# Changing a nanobody against a Janthinobacterium HPt domain protein

The target is an HPt domain-containing protein from Janthinobacterium sp. AD80: MFGEDRLVQGEILALFVAETRDRLAGIAHALRYARMASARVLEQEIFDTSTALGLVQLRQLSGAAVHASFNNDIEAQRRLHADLLMALEVLSSAVTQLQQPQLYEDRRRDTESQR

The starting nanobody, numbered sequentially along its chain: DVQLQESGGGLVQAGGSLRLSCAASGSISSFSLVGWWRQAPGKEREFVARIKLGTNTKLADSVKGRFTISIDSAENTLALQMNRLKPEDTAVYYCFAWKGRSYWGQGTQVTVSS

Modelled complex:
Amino acid sequence: MFGEDRLVQGEILALFVAETRDRLAGIAHALRYARMASARVLEQEIFDTSTALGLVQLRQLSGAAVHASFNNDIEAQRRLHADLLMALEVLSSAVTQLQQPQLYEDRRRDTESQR
Amino acid sequence: DVQLQESGGGLVQAGGSLRLSCAASGSISSFSLVGWWRQAPGKEREFVARIKLGTNTKLADSVKGRFTISIDSAENTLALQMNRLKPEDTAVYYCFAWKGRSYWGQGTQVTVSS
Repeated sequence: MFGEDRLVQGEILALFVAETRDRLAGIAHALRYARMASARVLEQEIFDTSTALGLVQLRQLSGAAVHASFNNDIEAQRRLHADLLMALEVLSSAVTQLQQPQLYEDRRRDTESQR
Repeated sequence: DVQLQESGGGLVQAGGSLRLSCAASGSISSFSLVGWWRQAPGKEREFVARIKLGTNTKLADSVKGRFTISIDSAENTLALQMNRLKPEDTAVYYCFAWKGRSYWGQGTQVTVSS
């Protein structure tokens, strides 16, 4: 999709991480006030962008969150929100290593699969 | 909903110049990243240049010093000025934008004859 330039792919993933962190904060707000439709919109946006970028774990978790939101399952929503935050921070760490290739060139081959 | 439309491609002699433009249906300054990719026949699409809003520009090493990327806010366009063109610059050039998801233009052909 973006060709072979891994540094630019890392820049796009960093934008996704920042935007998704904002969406997850919005989801936390919506869940605090039991606003399921608002949470579902943001969960769907995470699902759509994760799907487009091939981020399987985030796609699966956000899809489950949309389903839980549709069923008004607030407890599942809160667990899935926590899981999404954790998965996003794992991705964030991996993306940070891509943005610093000089320092981590040799080690990056061992950790590249965490994207 | 965002639509991107490239223009300015064509046939040019080696050493010549072309200016590509990309019009956006929404405000181009609202995108987190805008840029140009190109695809030569039988090759994978490759990065050419991008502007990351809130930061600086980046160009591929193969085009540094020859190409310039800019945003024309008055025209709401992304531009690629291509100088000292070489036959290896021959490709379809695609406009790209990121705002919560990826958006691609349809591409414009650039052909550089020797």

All structures and binding outcomes described here were computed, not measured.

## Step 1: S102->Q

The modelled interface improved with S102->Q in CDR3, and this design became the running best. The serine had made no consistent contact, whereas the longer glutamine reached the target's helical residue A52. That extra reach may have extended the contact surface a little.

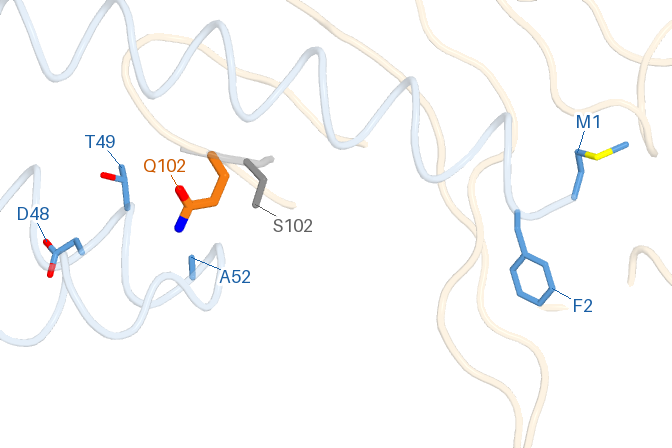
S102->Q near target A52, T49 and D48, with the old side chain gray, the new one orange and the target's residues blue. Dashes in these pictures mark polar contacts in a single prediction; a bond that most other predictions lack is treated as absent in the text.

## Step 2: K58->R

K58->R in CDR2 was favored by the calculation and was carried forward. Lysine had rested against the target's V8, and arginine lay against neighboring L7 instead. Both are positively charged, so the gain may have come from arginine's length and flat guanidinium group, which can cover a nonpolar side chain while remaining partly exposed to water.

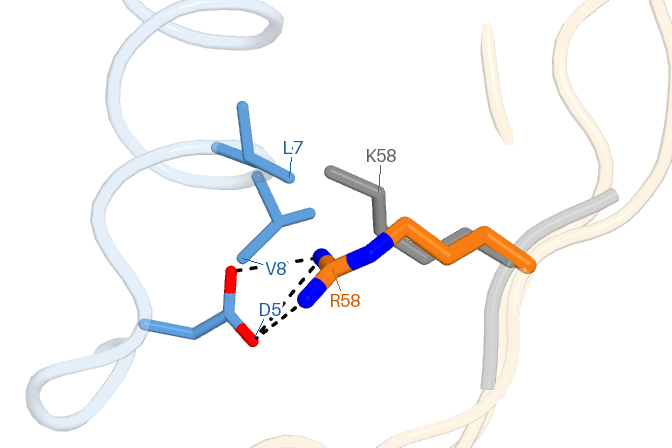
K58->R beside target D5, L7 and V8, with the old binder laid onto the new pose.

## Step 3: S32->D and R101->G

Together, S32->D in CDR1 and R101->G in CDR3 made little difference to the prediction, and neither was kept. Aspartate preserved the serine's contact with target L15 but brought a negative charge close to target E19. Position 101 only grazed the target with either residue. Nearby, the binder's G100 gained a backbone hydrogen bond to E19, while its W98 lost touch with target T49. These effects may have cancelled, or all been small.

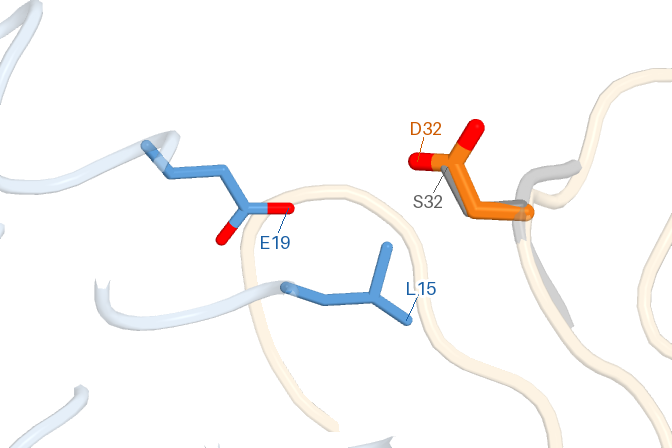
S32->D with target L15 and E19.

## Step 4: K52->L

The calculation was indifferent to K52->L in CDR2, so the running best kept its lysine. That lysine had only brushed target E11, and leucine settled more fully against it. A nonpolar side chain can cover a glutamate's carbon stem but offers nothing to its charge, which may be why closer contact brought no benefit.

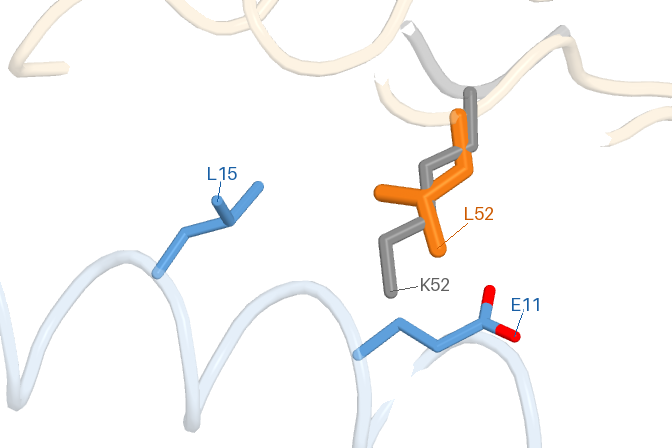
K52->L with target E11 and L15.

## Step 5: L33->K and T55->I

The modelled interface deteriorated severely with L33->K in CDR1 and T55->I in CDR2, and both were dropped. The variant could not be placed reliably on the target. Beforehand, L33 had leaned on target L15, while T55 had no regular partner. Putting a charge into a leucine-to-leucine contact is the likelier cause, although neither change was tested alone.

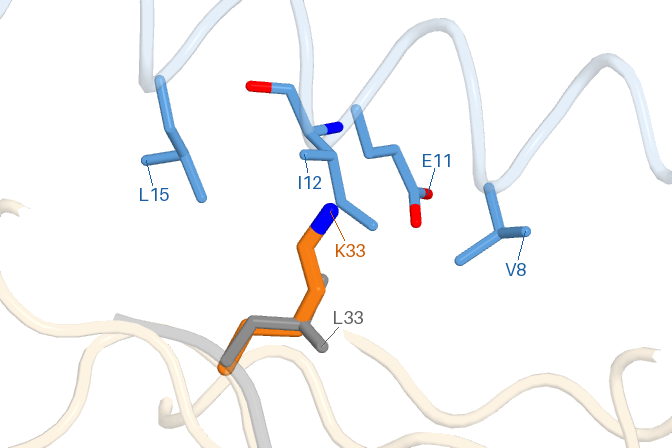
L33->K near target V8, E11, I12 and L15, with the variant laid onto the earlier design's pose.

## Step 6: R50->H

R50->H in CDR2 was expected to hurt binding and was set aside. Arginine had formed a salt bridge with target E11. Histidine still touched and hydrogen-bonded to that glutamate, but being shorter and mostly uncharged, it was probably a poorer partner. The binder's framework residue W37 also lost contact with target I12.

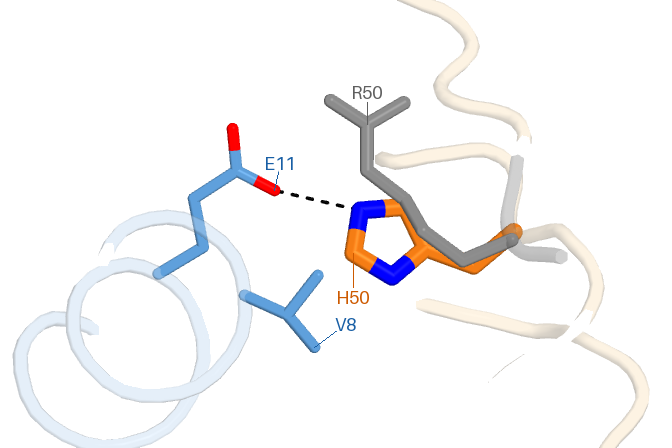
R50->H with target V8 and E11.

## Step 7: N56->T

N56->T in CDR2 left the modelled interface about as good as before and was not adopted. Neither asparagine nor threonine held a lasting contact with the target, so exchanging one small polar side chain for another had little to act on.

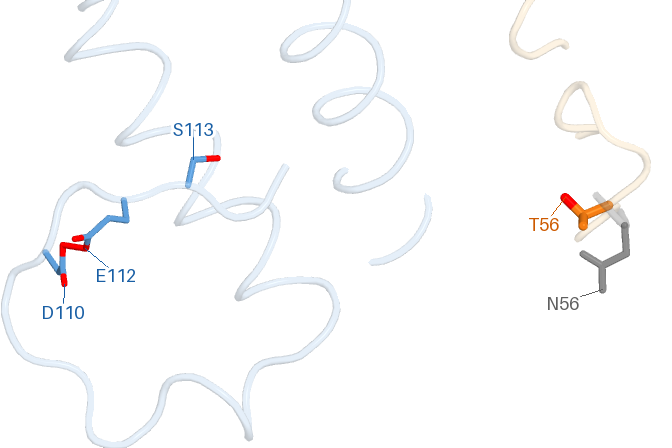
N56->T with target D110, E112 and S113.

## Step 8: G100->P

The calculation strongly disfavored G100->P in CDR3, and the glycine stayed. Its backbone had hydrogen-bonded to target R23. Proline lost that bond and pressed against target E19 instead, and the binder's W98 no longer reached target T49. Glycine permits backbone angles that proline's ring forbids, so the loop may have been unable to take the shape that suited this helix.

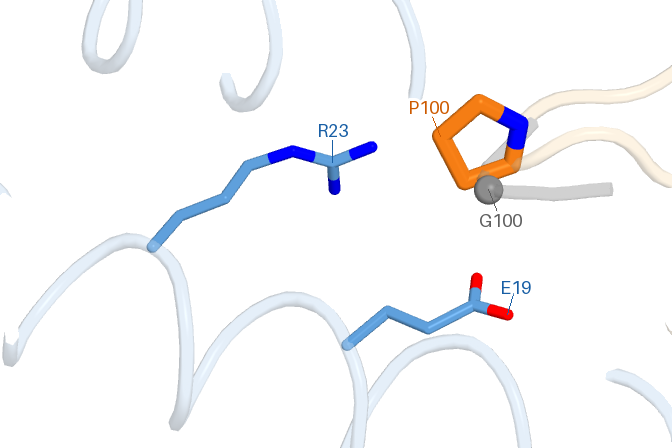
G100->P with target E19 and R23.

## Step 9: Q102->S

Reversing the first change with Q102->S was expected neither to help nor to hurt, and the running best retained glutamine. Serine made only glancing contact with target A52, and the binder's W98 again lost target T49. The contacts do not explain why glutamine's earlier advantage failed to reappear, and the result casts doubt on how much it contributed once R58 was present.

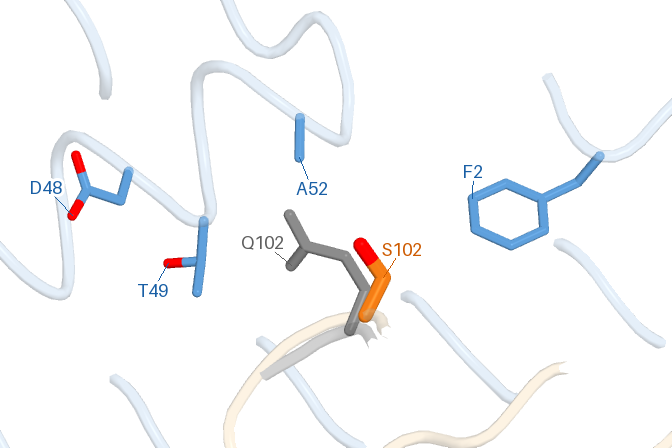
Q102->S with target F2, D48, T49 and A52.

## Step 10: R58->V

With R58->V in CDR2 the modelled interface deteriorated, so arginine remained. Valine gave up the contact with target L7 and met target E4 instead, as did the binder's F47. A short, nonpolar side chain is a poor match for that acidic loop residue. Taken with the lysine comparison, this suggested that the position benefited from both reach and a guanidinium group.

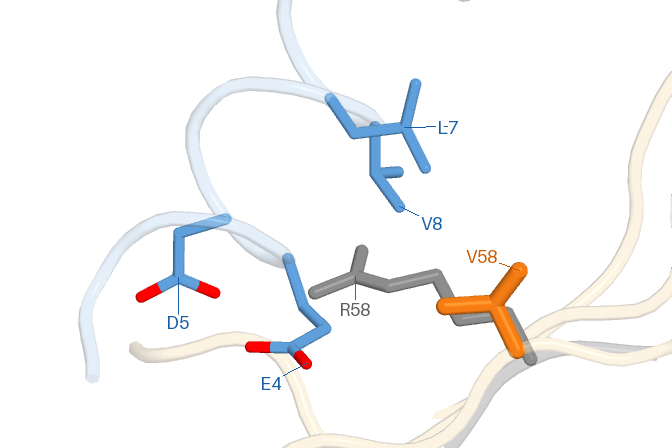
R58->V with target E4, D5, L7 and V8.

## Step 11: N56->M

N56->M in CDR2 was neither favored nor disfavored by the calculation, and it was not carried forward. Methionine is longer and more hydrophobic than asparagine, yet it too found no stable partner on the target. Position 56 appeared to lie outside the working interface.

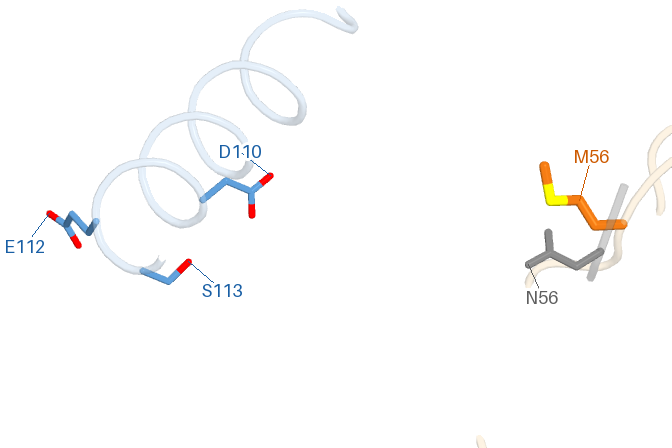
N56->M with target D110, E112 and S113.

## Step 12: K52->I

The prediction hardly moved with K52->I in CDR2, leaving the running best as it was. Like leucine before it, isoleucine turned the lysine's faint touch on target E11 into a fuller contact. Neither branching pattern gained anything, which suggested that nonpolar bulk beside this glutamate was merely tolerated.

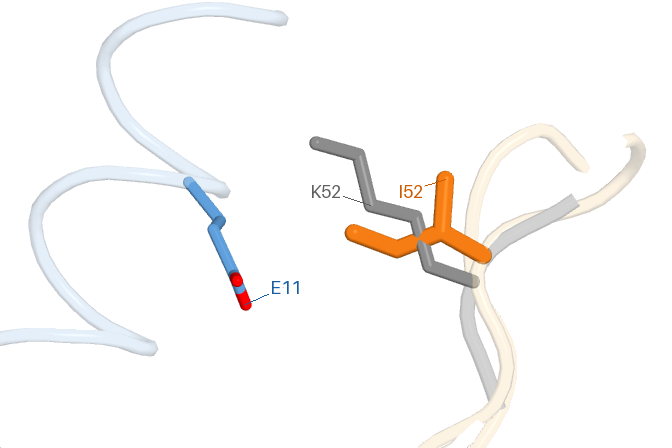
K52->I with target E11.

## Step 13: L53->G and F96->Y

The combination of L53->G in CDR2 and F96->Y in CDR3 was expected to help binding, and it became the running best. The binder's position 53 had no persistent target contact before or after. In the preceding design F96 had lain against target I12, and tyrosine touched both I12 and the target's loop residue F2. The binder's K52 also closed in on target E11 and formed a salt bridge, while its W98 lost target T49.

Tyrosine may have filled the nonpolar patch better, and glycine may have freed the loop to reposition the adjacent K52. Because the changes arrived together, neither can be given the credit.

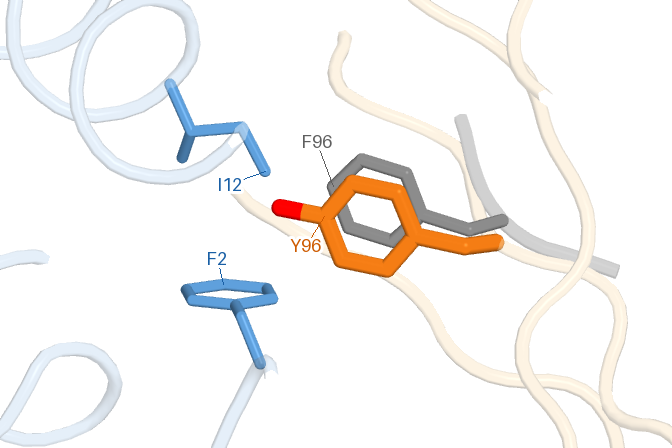
F96->Y with target F2 and I12.

## Step 14: R50->M

The calculation disfavored R50->M in CDR2, and the change was discarded. Methionine lay along target V8 and E11 but could not replace the salt bridge. The framework's hold also loosened: W37 and R45 lost their hydrogen bonds to the backbone of target F2 and G3, respectively, and F47 parted from target D5. The arginine may therefore have helped to position the binder against the target's N-terminal loop.

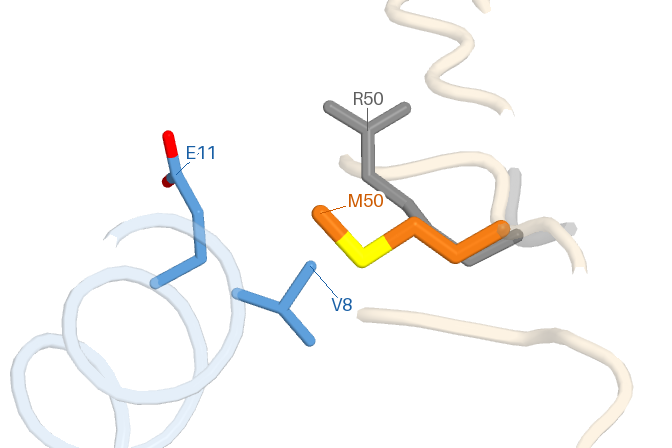
R50->M with target V8 and E11.

## Step 15: W98->I

W98->I in CDR3 was expected to hurt binding badly and was not kept. Tryptophan had spread across the target's I12, L15, F16, E19 and L53, and had hydrogen-bonded to E19. With isoleucine, no dependable binding arrangement emerged. Hydrophobicity alone was evidently insufficient, probably because a small branched side chain could neither span this patch nor donate the hydrogen bond.

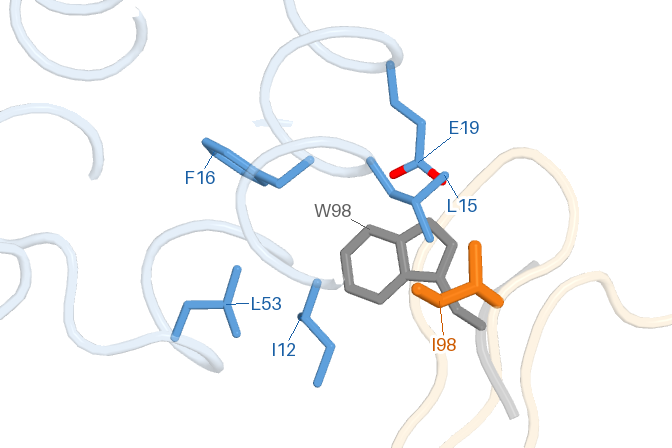
W98->I with target I12, L15, F16, E19 and L53.

## Step 16: R50->N

The modelled interface deteriorated sharply with R50->N in CDR2, and the running best stood. Asparagine hydrogen-bonded to target E11 in place of the salt bridge. The binder's W37 lost both target I12 and its bond to the backbone of target F2, and the backbone link between binder R45 and target G3 disappeared. Histidine and methionine had each lacked a firm positive charge, and asparagine may have fared worse still because it also filled less space.

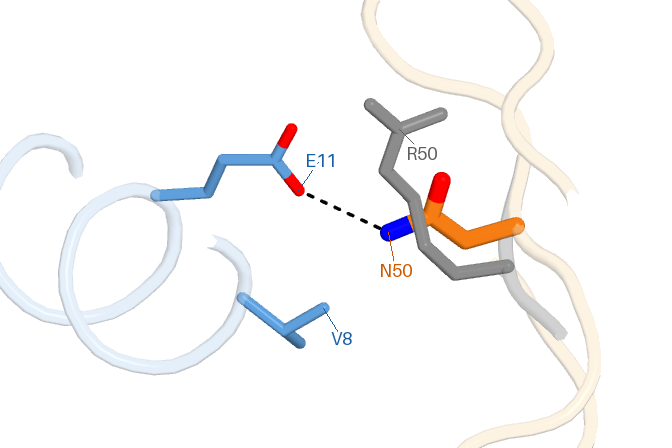
R50->N with target V8 and E11.

## Step 17: R50->N and R101->Q

Pairing R50->N in CDR2 with R101->Q in CDR3 was heavily disfavored by the calculation, so neither went forward. Asparagine again offered target E11 a hydrogen bond instead of a salt bridge, and glutamine at 101, like the arginine, only skimmed the target. The binder's R58 formed its own bridge to E11, and its E44 moved away from the like-charged target E4, yet W37 still lost I12 and the F2 backbone bond.

R50->N alone had caused a large decline, so it was probably responsible here too. A positive charge supplied from another position did not make up for it.

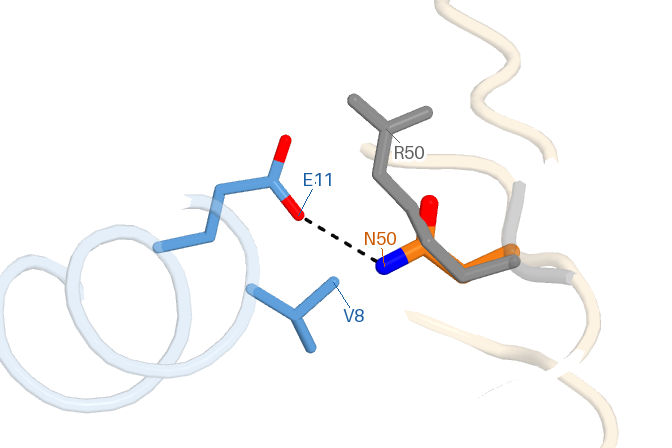
R50->N, as made alongside R101->Q, with target V8 and E11.

## Step 18: W98->F

W98->F in CDR3 was expected to hurt binding greatly, and tryptophan was retained. Phenylalanine kept contact with target I12, L15 and F16 and touched T49, but lost L53 and E19, including the hydrogen bond. The whole binder shifted, with its W37 leaving target F2 and its D61, rather than E44, sitting near the like-charged target E4. An aromatic ring was not enough, and the site seemed to need the indole's larger surface, its NH donor, or both.

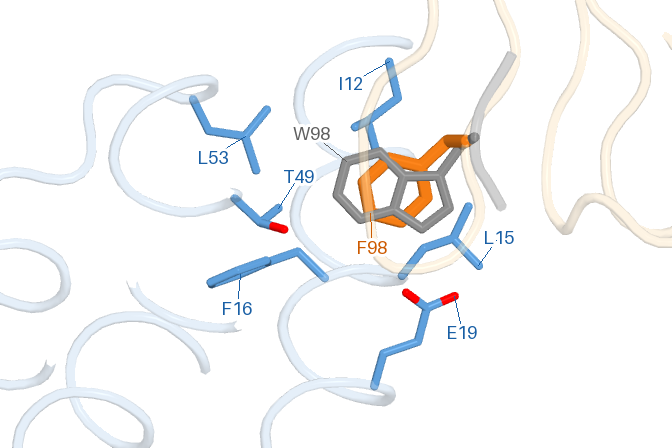
W98->F with target I12, L15, F16, E19, T49 and L53.

## The final design

The best design overall came from step 13 and carried K58->R, S102->Q, L53->G and F96->Y. The calculation favored it by a wide margin over the starting nanobody, and its interface was predicted with confidence.

Its sequence was: DVQLQESGGGLVQAGGSLRLSCAASGSISSFSLVGWWRQAPGKEREFVARIKGGTNTRLADSVKGRFTISIDSAENTLALQMNRLKPEDTAVYYCYAWKGRQYWGQGTQVTVSS

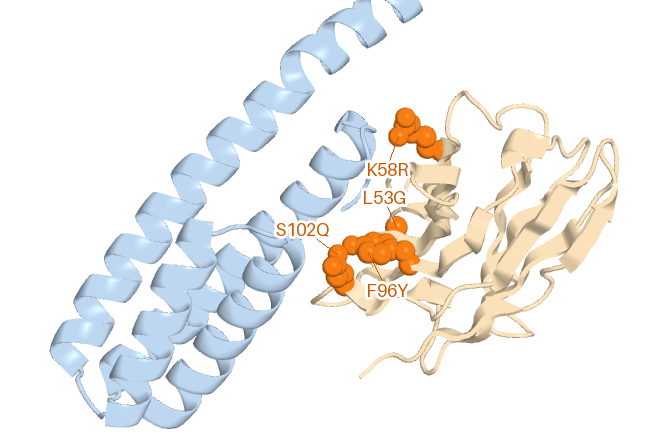
The whole final complex, with the target pale blue, the binder pale orange and the side chains that differ from the start as orange spheres.

## What this target wants from a binder

The predictions favor tryptophan at binder position 98, covering the target's helical patch of I12, L15, F16 and L53 and hydrogen-bonding to E19. They also favor arginine at 50, paired with target E11. Every replacement tried at either position was disfavored, whether polar, aliphatic or aromatic. Glycine at 100, whose backbone bonded to target R23, was strongly preferred to proline.

Around the target's N-terminus, the predictions favor arginine at binder position 58, which in the final model lay against L7 and formed a salt bridge with D5. The binder's aromatic W37, F47, Y96 and W104 together covered target F2, V8 and I12, while W37 and R45 bonded to the loop's backbone. These framework residues were never varied, and tyrosine at 96 was favored only in company with glycine at 53.

Elsewhere on the binder the evidence was weaker. Glutamine at 102 reached target A52, but its benefit was uncertain. Lysine at 52 ended up bridging to target E11, and earlier nonpolar replacements had gained nothing. Position 56 was indifferent to the changes tried, and 101 appeared peripheral. The predictions argue against shrinking W98, removing the charge at 50, shortening R58 or putting proline at 100, and, more tentatively, against a charge at 33, where leucine met the target's L15.